# Binder edits against a Vibrio RlmF-related methyltransferase

The target is an RlmF-related methyltransferase from Vibrio.

Target sequence: GGQKSELWCPGGEAAFIMKMARESQLFATQVLWFTTLISKKDNIDMVRSELGKLRAKQVEVVEMSQGQKVSRFLAWSFMDDEQRQEWIAL

Starting minibinder sequence: NSVVIELMHAFNKELLRQLREKTDDKKLEKKIKKVFYRMFKIIDKVVKKGGKDVEEEVKEFEKLAKELKKLAEKKEKILNQ

Co-folded model of the target and the binder:
């Protein structure tokens, strides 16, 4: 395959998140929530679309205020809420 | 809160690293898995609250992140032998 460091640099935030989304599918049954920082609002729809193709069951954008600065993280899960609640109850 | 965002970013990087690399020390791997499970419960609460009124969740997440760092350092020594 290609060199990992060079693939990370080209394409910016969207390419980084898309690669992470594809890798996350390999661990779908082991991980309740995947999270990543997402700084560019324009990338949200693209990443949501890719996560849908990967069959993520829930994708959330969480905005947090810090003074007047708004920060965002993207959270996704390959489990539905019922599956997560059963997992958490254990 | 910038602390929360930095912790979430660091969490995802550490999670993927721990999933890709395993040691033969099964007890250490189990401890790391348990810390991740507690952190997942907190993330679930933060998501459900939409990131609002999560001061208690942030404090607990930070505590667990420190515990995870100690376990990860122990694992790194094993992996680098």
């Amino acid at each position: 395959g290609g060199q990992k460091s060079e693939l990370w640099c080209p394409g910016g935030e969207a390419a980084f998140i898309m690669k992470m989304a594809r890798e996350s599918q390999l661990f779908a049954t082991q991980v309740l929530w995947f999270t990543t920082l997402i700084s560019k609002k324009d990338n949200i729809d693209m990443v949501r679309s890719e996560l849908g193709k990967l069959r993520a069951k829930q994708v959330e954008v969480v905005e947090m205020s810090q003074g007047q600065k708004v920060s965002r993280f993207l959270a996704w899960s390959f489990m539905d809420d019922e599956q997560r609640q059963e997992w958490i109850a254990l | 809160n910038s602390v929360v965002i930095e912790l979430m970013h660091a969490f995802n990087k550490e999670l993927l690293r721990q999933l890709r690399e395993k040691t033969d020390d099964k007890k250490l791997e189990k401890k790391i898995k348990k810390v991740f499970y507690r952190m997942f419960k907190i993330i679930d609460k933060v998501v459900k609250k939409g990131g609002k009124d999560v001061e208690e969740e942030v404090k607990e997440f930070e505590k667990l992140a420190k515990e995870l760092k100690k376990l990860a350092e122990k694992k790194e020594k094993i992996l680098n032998q």

All structures and outcomes here are computed predictions, untested by experiment.

## Helix 1 and the loop after helix 2

Are the binder edits S2D and V4L together expected to enhance or reduce affinity?

They are expected to enhance it, and this becomes the working design. Ser2 makes a backbone hydrogen bond to target Gln66, whereas Asp2 forms a salt bridge with target Lys69 and a hydrogen bond with Ser71. Leu4, like valine, rests against target Met64. The new charge pairing is a plausible cause, but neither edit is tested alone.

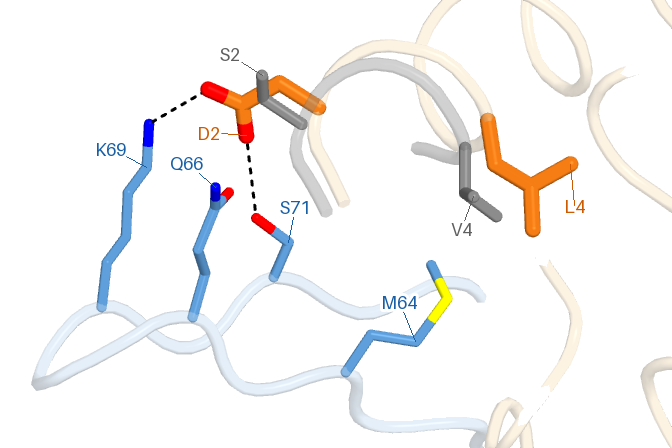
S2D and V4L beside target Met64, Gln66, Lys69 and Ser71, with old side chains gray, new ones orange and target residues blue. Each close-up shows one of several predicted models, with close polar atoms joined by dashes; the description keeps to bonds found in a majority of the models.

What is the predicted binding outcome of N12T with G51M?

A large reduction. Thr12 keeps asparagine's hydrogen bond to the target's Thr35 backbone and reaches Met20 and Phe34. In the loop, Met51 settles against target Val62 and Met64, which glycine only grazes, while binder Leu4 loses Met64. These contacts do not explain so large a drop.

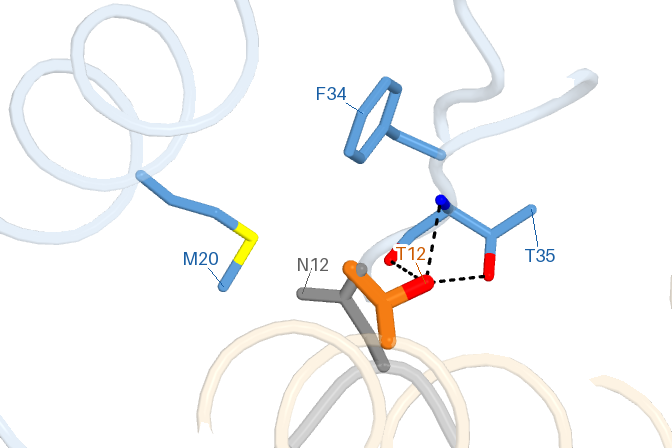
N12T with target Met20, Phe34 and Thr35.

Is predicted binding diminished in the design carrying L19M and G51Y?

Yes, it is diminished. Met19 adds target Val31 to leucine's partners, Phe27 and Gln30, and Tyr51 meets target Met64. However, binder Asp2 loses its bond to Ser71, and binder Ile5 loses Arg72 and Phe73. Replacing the flexible loop glycine with something bulky may disturb the start of helix 1, though L19M could also contribute.

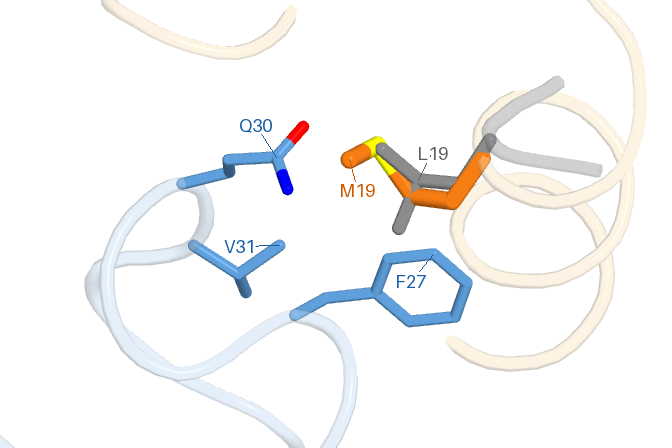
L19M near target Phe27, Gln30 and Val31.

Does L19S show higher predicted affinity than the working design?

No, lower. Leu19 lies against target Phe27 and Gln30, while serine scarcely reaches Phe27. The salt bridge from binder Arg20 to target Glu23 also disappears. A small polar side chain probably leaves this aromatic patch poorly covered.

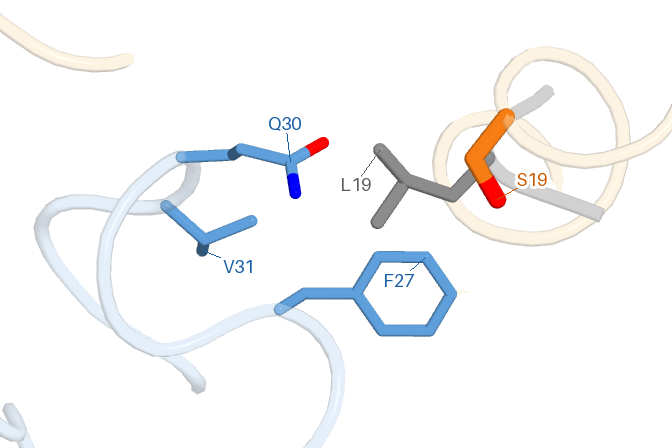
L19S with target Phe27, Gln30 and Val31.

## Along both helices

Up, down or flat: where do L19I and F40D together send predicted binding?

Far down. Ile19 keeps target Phe27 but loses Gln30. Phe40 sits among target Val31, Leu32 and Trp87, whereas Asp40 retains only Leu32, hydrogen bonding to its backbone. Placing a charge in such nonpolar surroundings is likely costly, although the two edits cannot be separated.

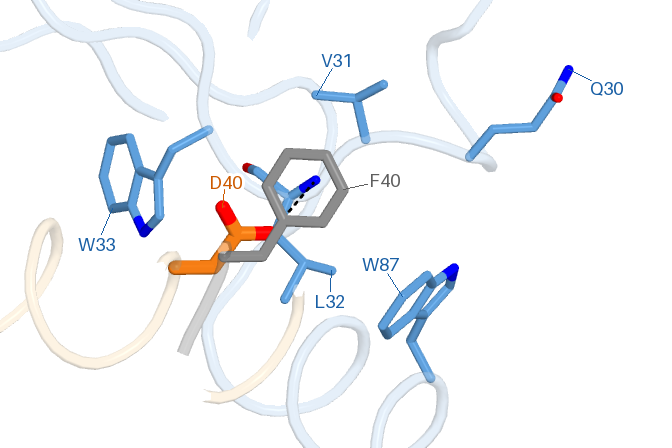
F40D amid target Gln30, Val31, Leu32, Trp33 and Trp87.

Is K13R expected to strengthen or weaken binding?

Neither, so the working design keeps lysine. Lys13 has no steady partner, and arginine reaches target Glu6 to form a salt bridge. That attraction may only repay the cost of shedding water and fixing a long side chain in place.

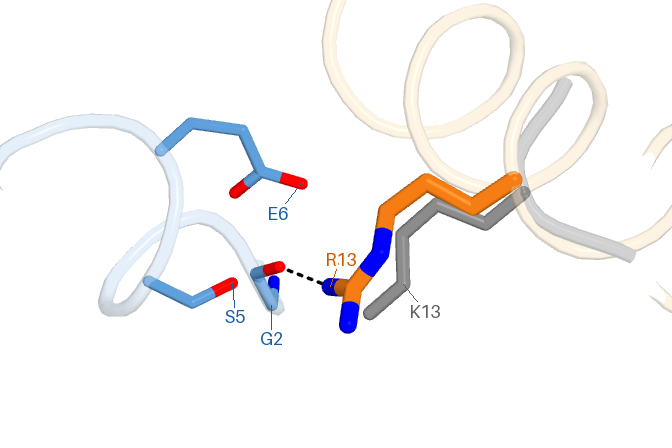
K13R near target Gly2, Ser5 and Glu6.

What does V46P do to modelled binding?

It greatly reduces it. Val46 touches target Phe73, but with proline the binder cannot be placed reliably on the target. Proline lacks the backbone NH that helical hydrogen bonding needs, so it probably distorts helix 2.

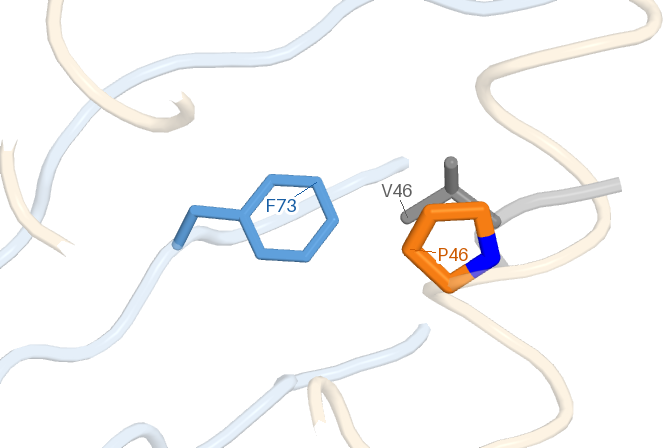
V46P beside target Phe73.

Do N1L and H9A together diminish predicted binding?

Yes, they do. Leu1 leans on target Gln66, which asparagine only brushes, but Ala9 gives up histidine's contact with target Leu37. Binder Asp2 also loses its bond to target Ser71. Shortening residue 9 may cost more than a contact at the chain's tip returns.

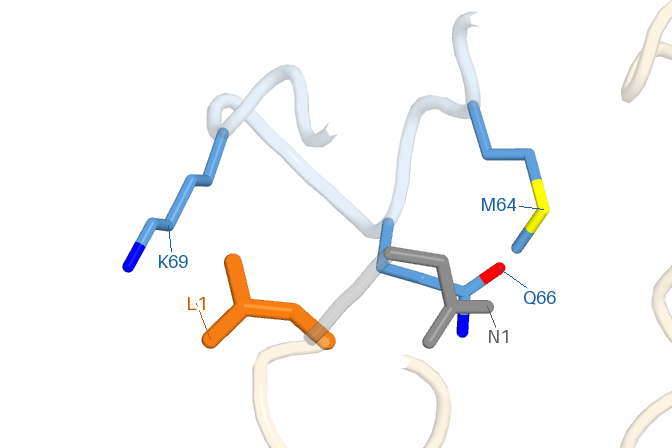
N1L with target Met64, Gln66 and Lys69.

Does the H9R and V47M design exceed the working design in predicted affinity?

No, it falls far below. His9 contacts target Leu37, and Val47 fits against target Trp33 and Glu60. The longer replacements may crowd these sites, but the modelled complex is too uncertain to show new contacts or implicate either edit.

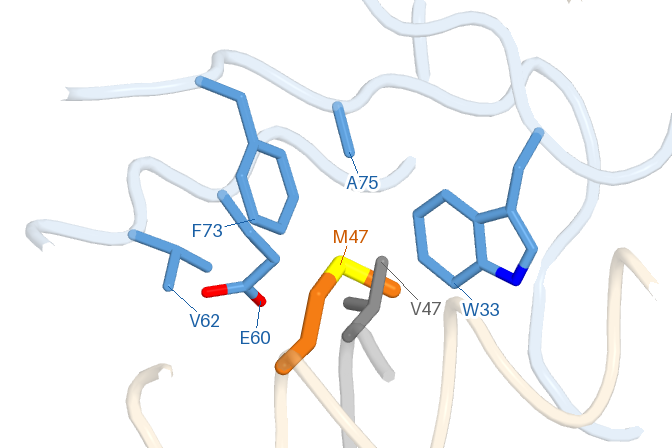
V47M among target Trp33, Glu60, Val62, Phe73 and Ala75.

## Helix 2 against target Trp33 and Trp87

Does predicted binding go up, go down or stay flat with F40N?

Up, and the edit joins the working design. Phenylalanine offers only nonpolar contact with target Val31, Leu32 and Trp87. Asn40 hydrogen bonds to the backbone of target Leu32 and Trp33 while nestling against Trp33 and Trp87. A neutral amide can both donate and accept hydrogen bonds, so it probably satisfies this backbone without aspartate's charge penalty.

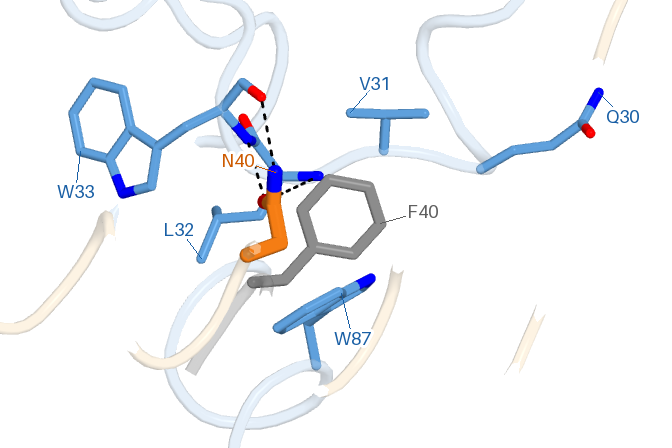
F40N amid target Gln30, Val31, Leu32, Trp33 and Trp87.

Is N40F combined with D44E expected to raise or lower affinity?

It is expected to lower it. Restoring Phe40 removes asparagine's bonds to the target backbone. Glu44 keeps aspartate's links to target Trp33 and Arg84 and adds a hydrogen bond to Gln85, but approaches the target's like-charged Asp81. Undoing F40N could account for the loss, so glutamate's own effect remains uncertain.

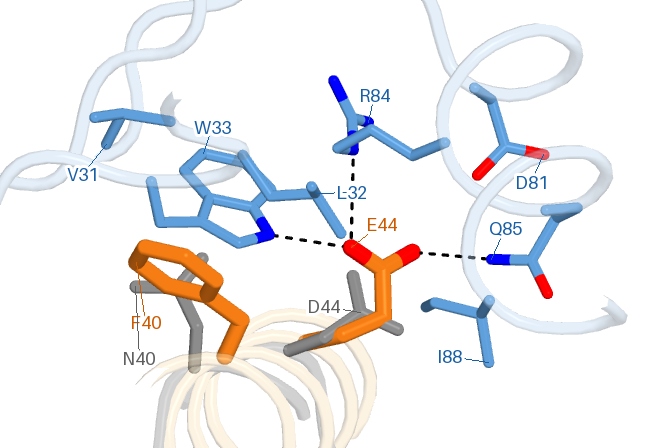
D44E and N40F with target Val31, Leu32, Trp33, Asp81, Arg84, Gln85 and Ile88.

What is the computed effect on binding of M8S with D44F?

A steep reduction. Phe44 still touches target Trp33 but loses aspartate's hydrogen bond to it and the salt bridge with Arg84. Ser8 hydrogen bonds to target Thr35 and stays beside Phe73, yet offers less nonpolar surface than methionine. Both changes plausibly hurt, one removing polar partners and the other hydrophobic bulk.

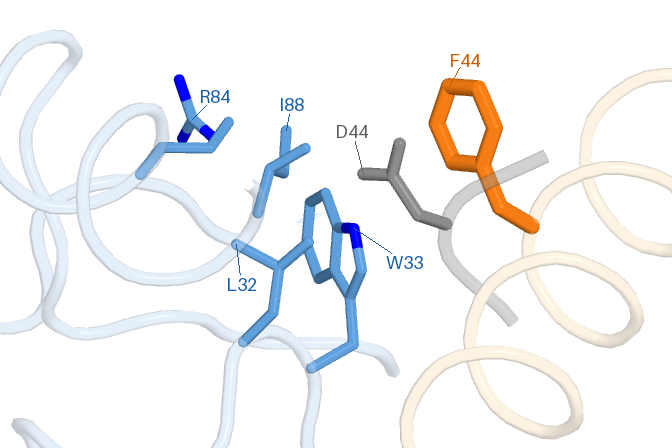
D44F beside target Leu32, Trp33, Arg84 and Ile88.

Is modelled binding weaker with L4F and I43R?

Yes, weaker. Phe4 meets target Met64 as leucine does. Ile43 lies against target Trp33 and Thr35, while Arg43 hydrogen bonds to Thr35 and the Trp33 backbone. Meanwhile, binder Asn40 loses its bond to target Leu32 and its close fit against Trp33, suggesting that arginine gains contacts at its neighbour's expense.

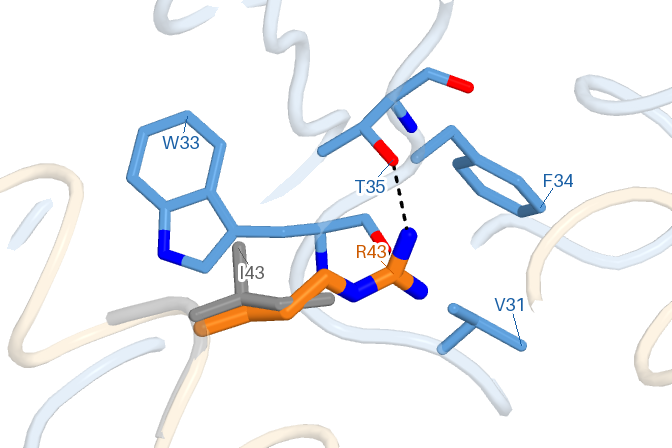
I43R with target Val31, Trp33, Phe34 and Thr35.

## Beside target Arg84 and Ile88

Does K48Q improve on the working design's predicted affinity?

No, the two are comparable, and Lys48 stays. Glutamine keeps the contact with target Arg84 and removes a close pairing of positive charges. That repulsion may be mild, or its relief offset by contacts lost along helix 1.

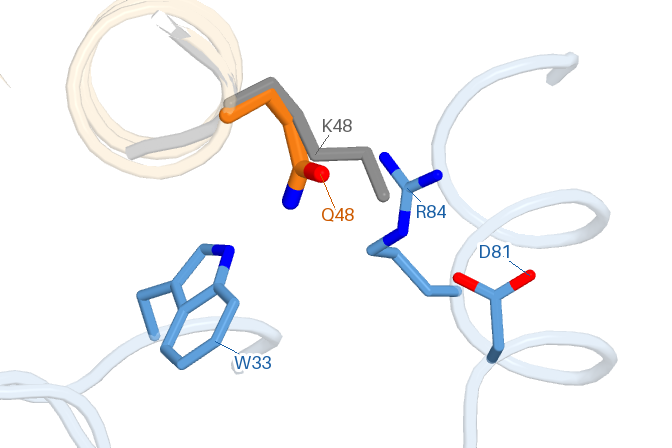
K48Q near target Trp33, Asp81 and Arg84.

Up, down or flat: how does K41Y affect computed binding?

Flat, so it is not carried forward. Lys41 rests on target Trp87, and tyrosine on Ile88 instead, apparently an even trade.

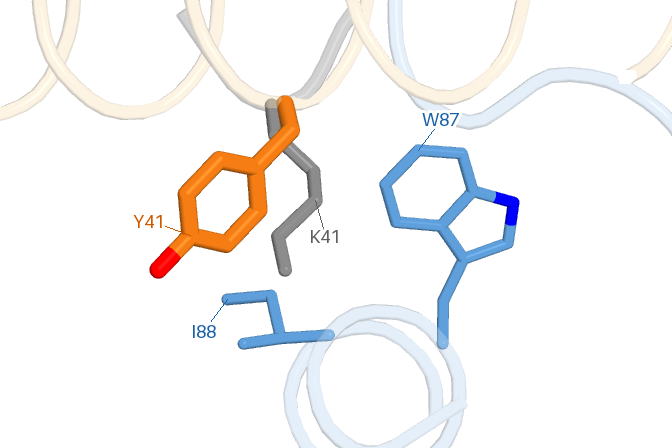
K41Y beside target Trp87 and Ile88.

## Around target Phe34 and Thr35

Are N12L and F36R together expected to enhance or reduce affinity?

They are expected to enhance it greatly, and both enter the working design. Leu12 gives up asparagine's hydrogen bond to the target's Thr35 backbone, remains against Phe34 and Thr35, and adds Met20. Arg36 bonds to the backbone of target Gln30, whereas Phe36 has no steady partner. Better filling of a hydrophobic patch, the new hydrogen bond or both could be responsible.

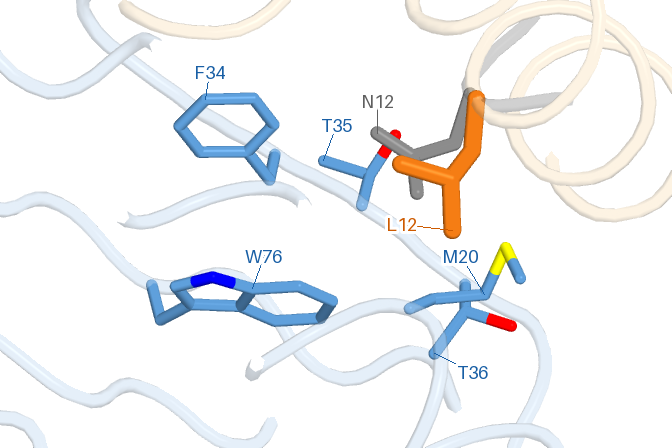
N12L among target Met20, Phe34, Thr35, Thr36 and Trp76.

What is the predicted outcome for binding of L19I with I43F?

A large reduction. Ile19 keeps leucine's contact with target Phe27, and Phe43 adds target Phe73 and Ala75 to Trp33 and Thr35. Yet binder Asp2, Ile5 and His9 lose interactions with target Ser71, Arg72 and the Leu37 backbone, respectively. The ring may wedge helix 1 out of position, though L19I may share the blame.

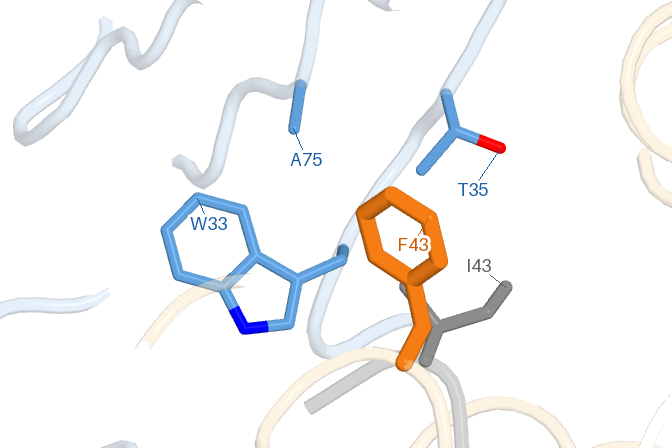
I43F with target Trp33, Thr35 and Ala75.

## The whole interface

The best design overall carries S2D, V4L, N12L, F36R and F40N, and is predicted to bind far better than the start.

Its sequence: NDVLIELMHAFLKELLRQLREKTDDKKLEKKIKKVRYRMNKIIDKVVKKGGKDVEEEVKEFEKLAKELKKLAEKKEKILNQ

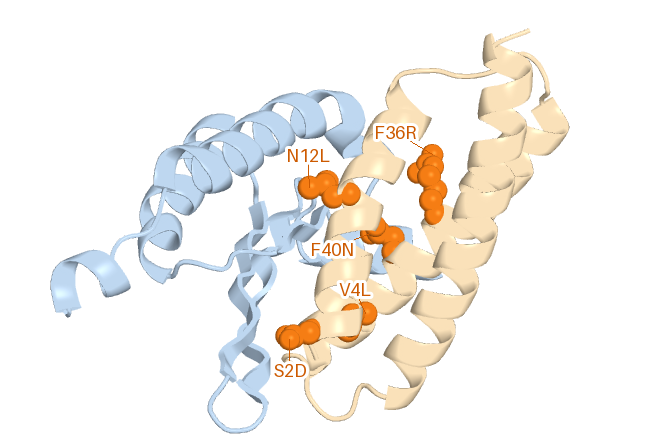
The final complex, with the target pale blue, the binder pale orange and side chains that differ from the start as orange spheres.

On binder helix 1, the predictions favor a nonpolar face: Ile5 and Met8 against target Phe73, Leu12 against Met20 and Phe34, and Leu19 against Phe27. Leucine at 19 outperforms serine in a direct comparison. Polar binder residues flank this face, with Asp2 pairing with target Lys69, His9 with Thr36 and the Leu37 backbone, and Arg20 with Glu23.

On helix 2, they favor a neutral amide at 40 for the backbone of target Leu32 and Trp33, the only gain traced to a single edit. The best design also places Arg36 by the target's Gln30 backbone, Asp44 by its Trp33 and Arg84, and compact hydrophobic side chains at 43, 46 and 47.

The predictions disfavor proline at binder position 46 and serine at 19. With less certainty, because the edits come in pairs, they disfavor bulk at 43 and 51, aspartate at 40, phenylalanine at 44, and the replacements tried for Met8, His9 and Val47. An added contact is a poor guide by itself, since several designs gain one while losing others and fare worse.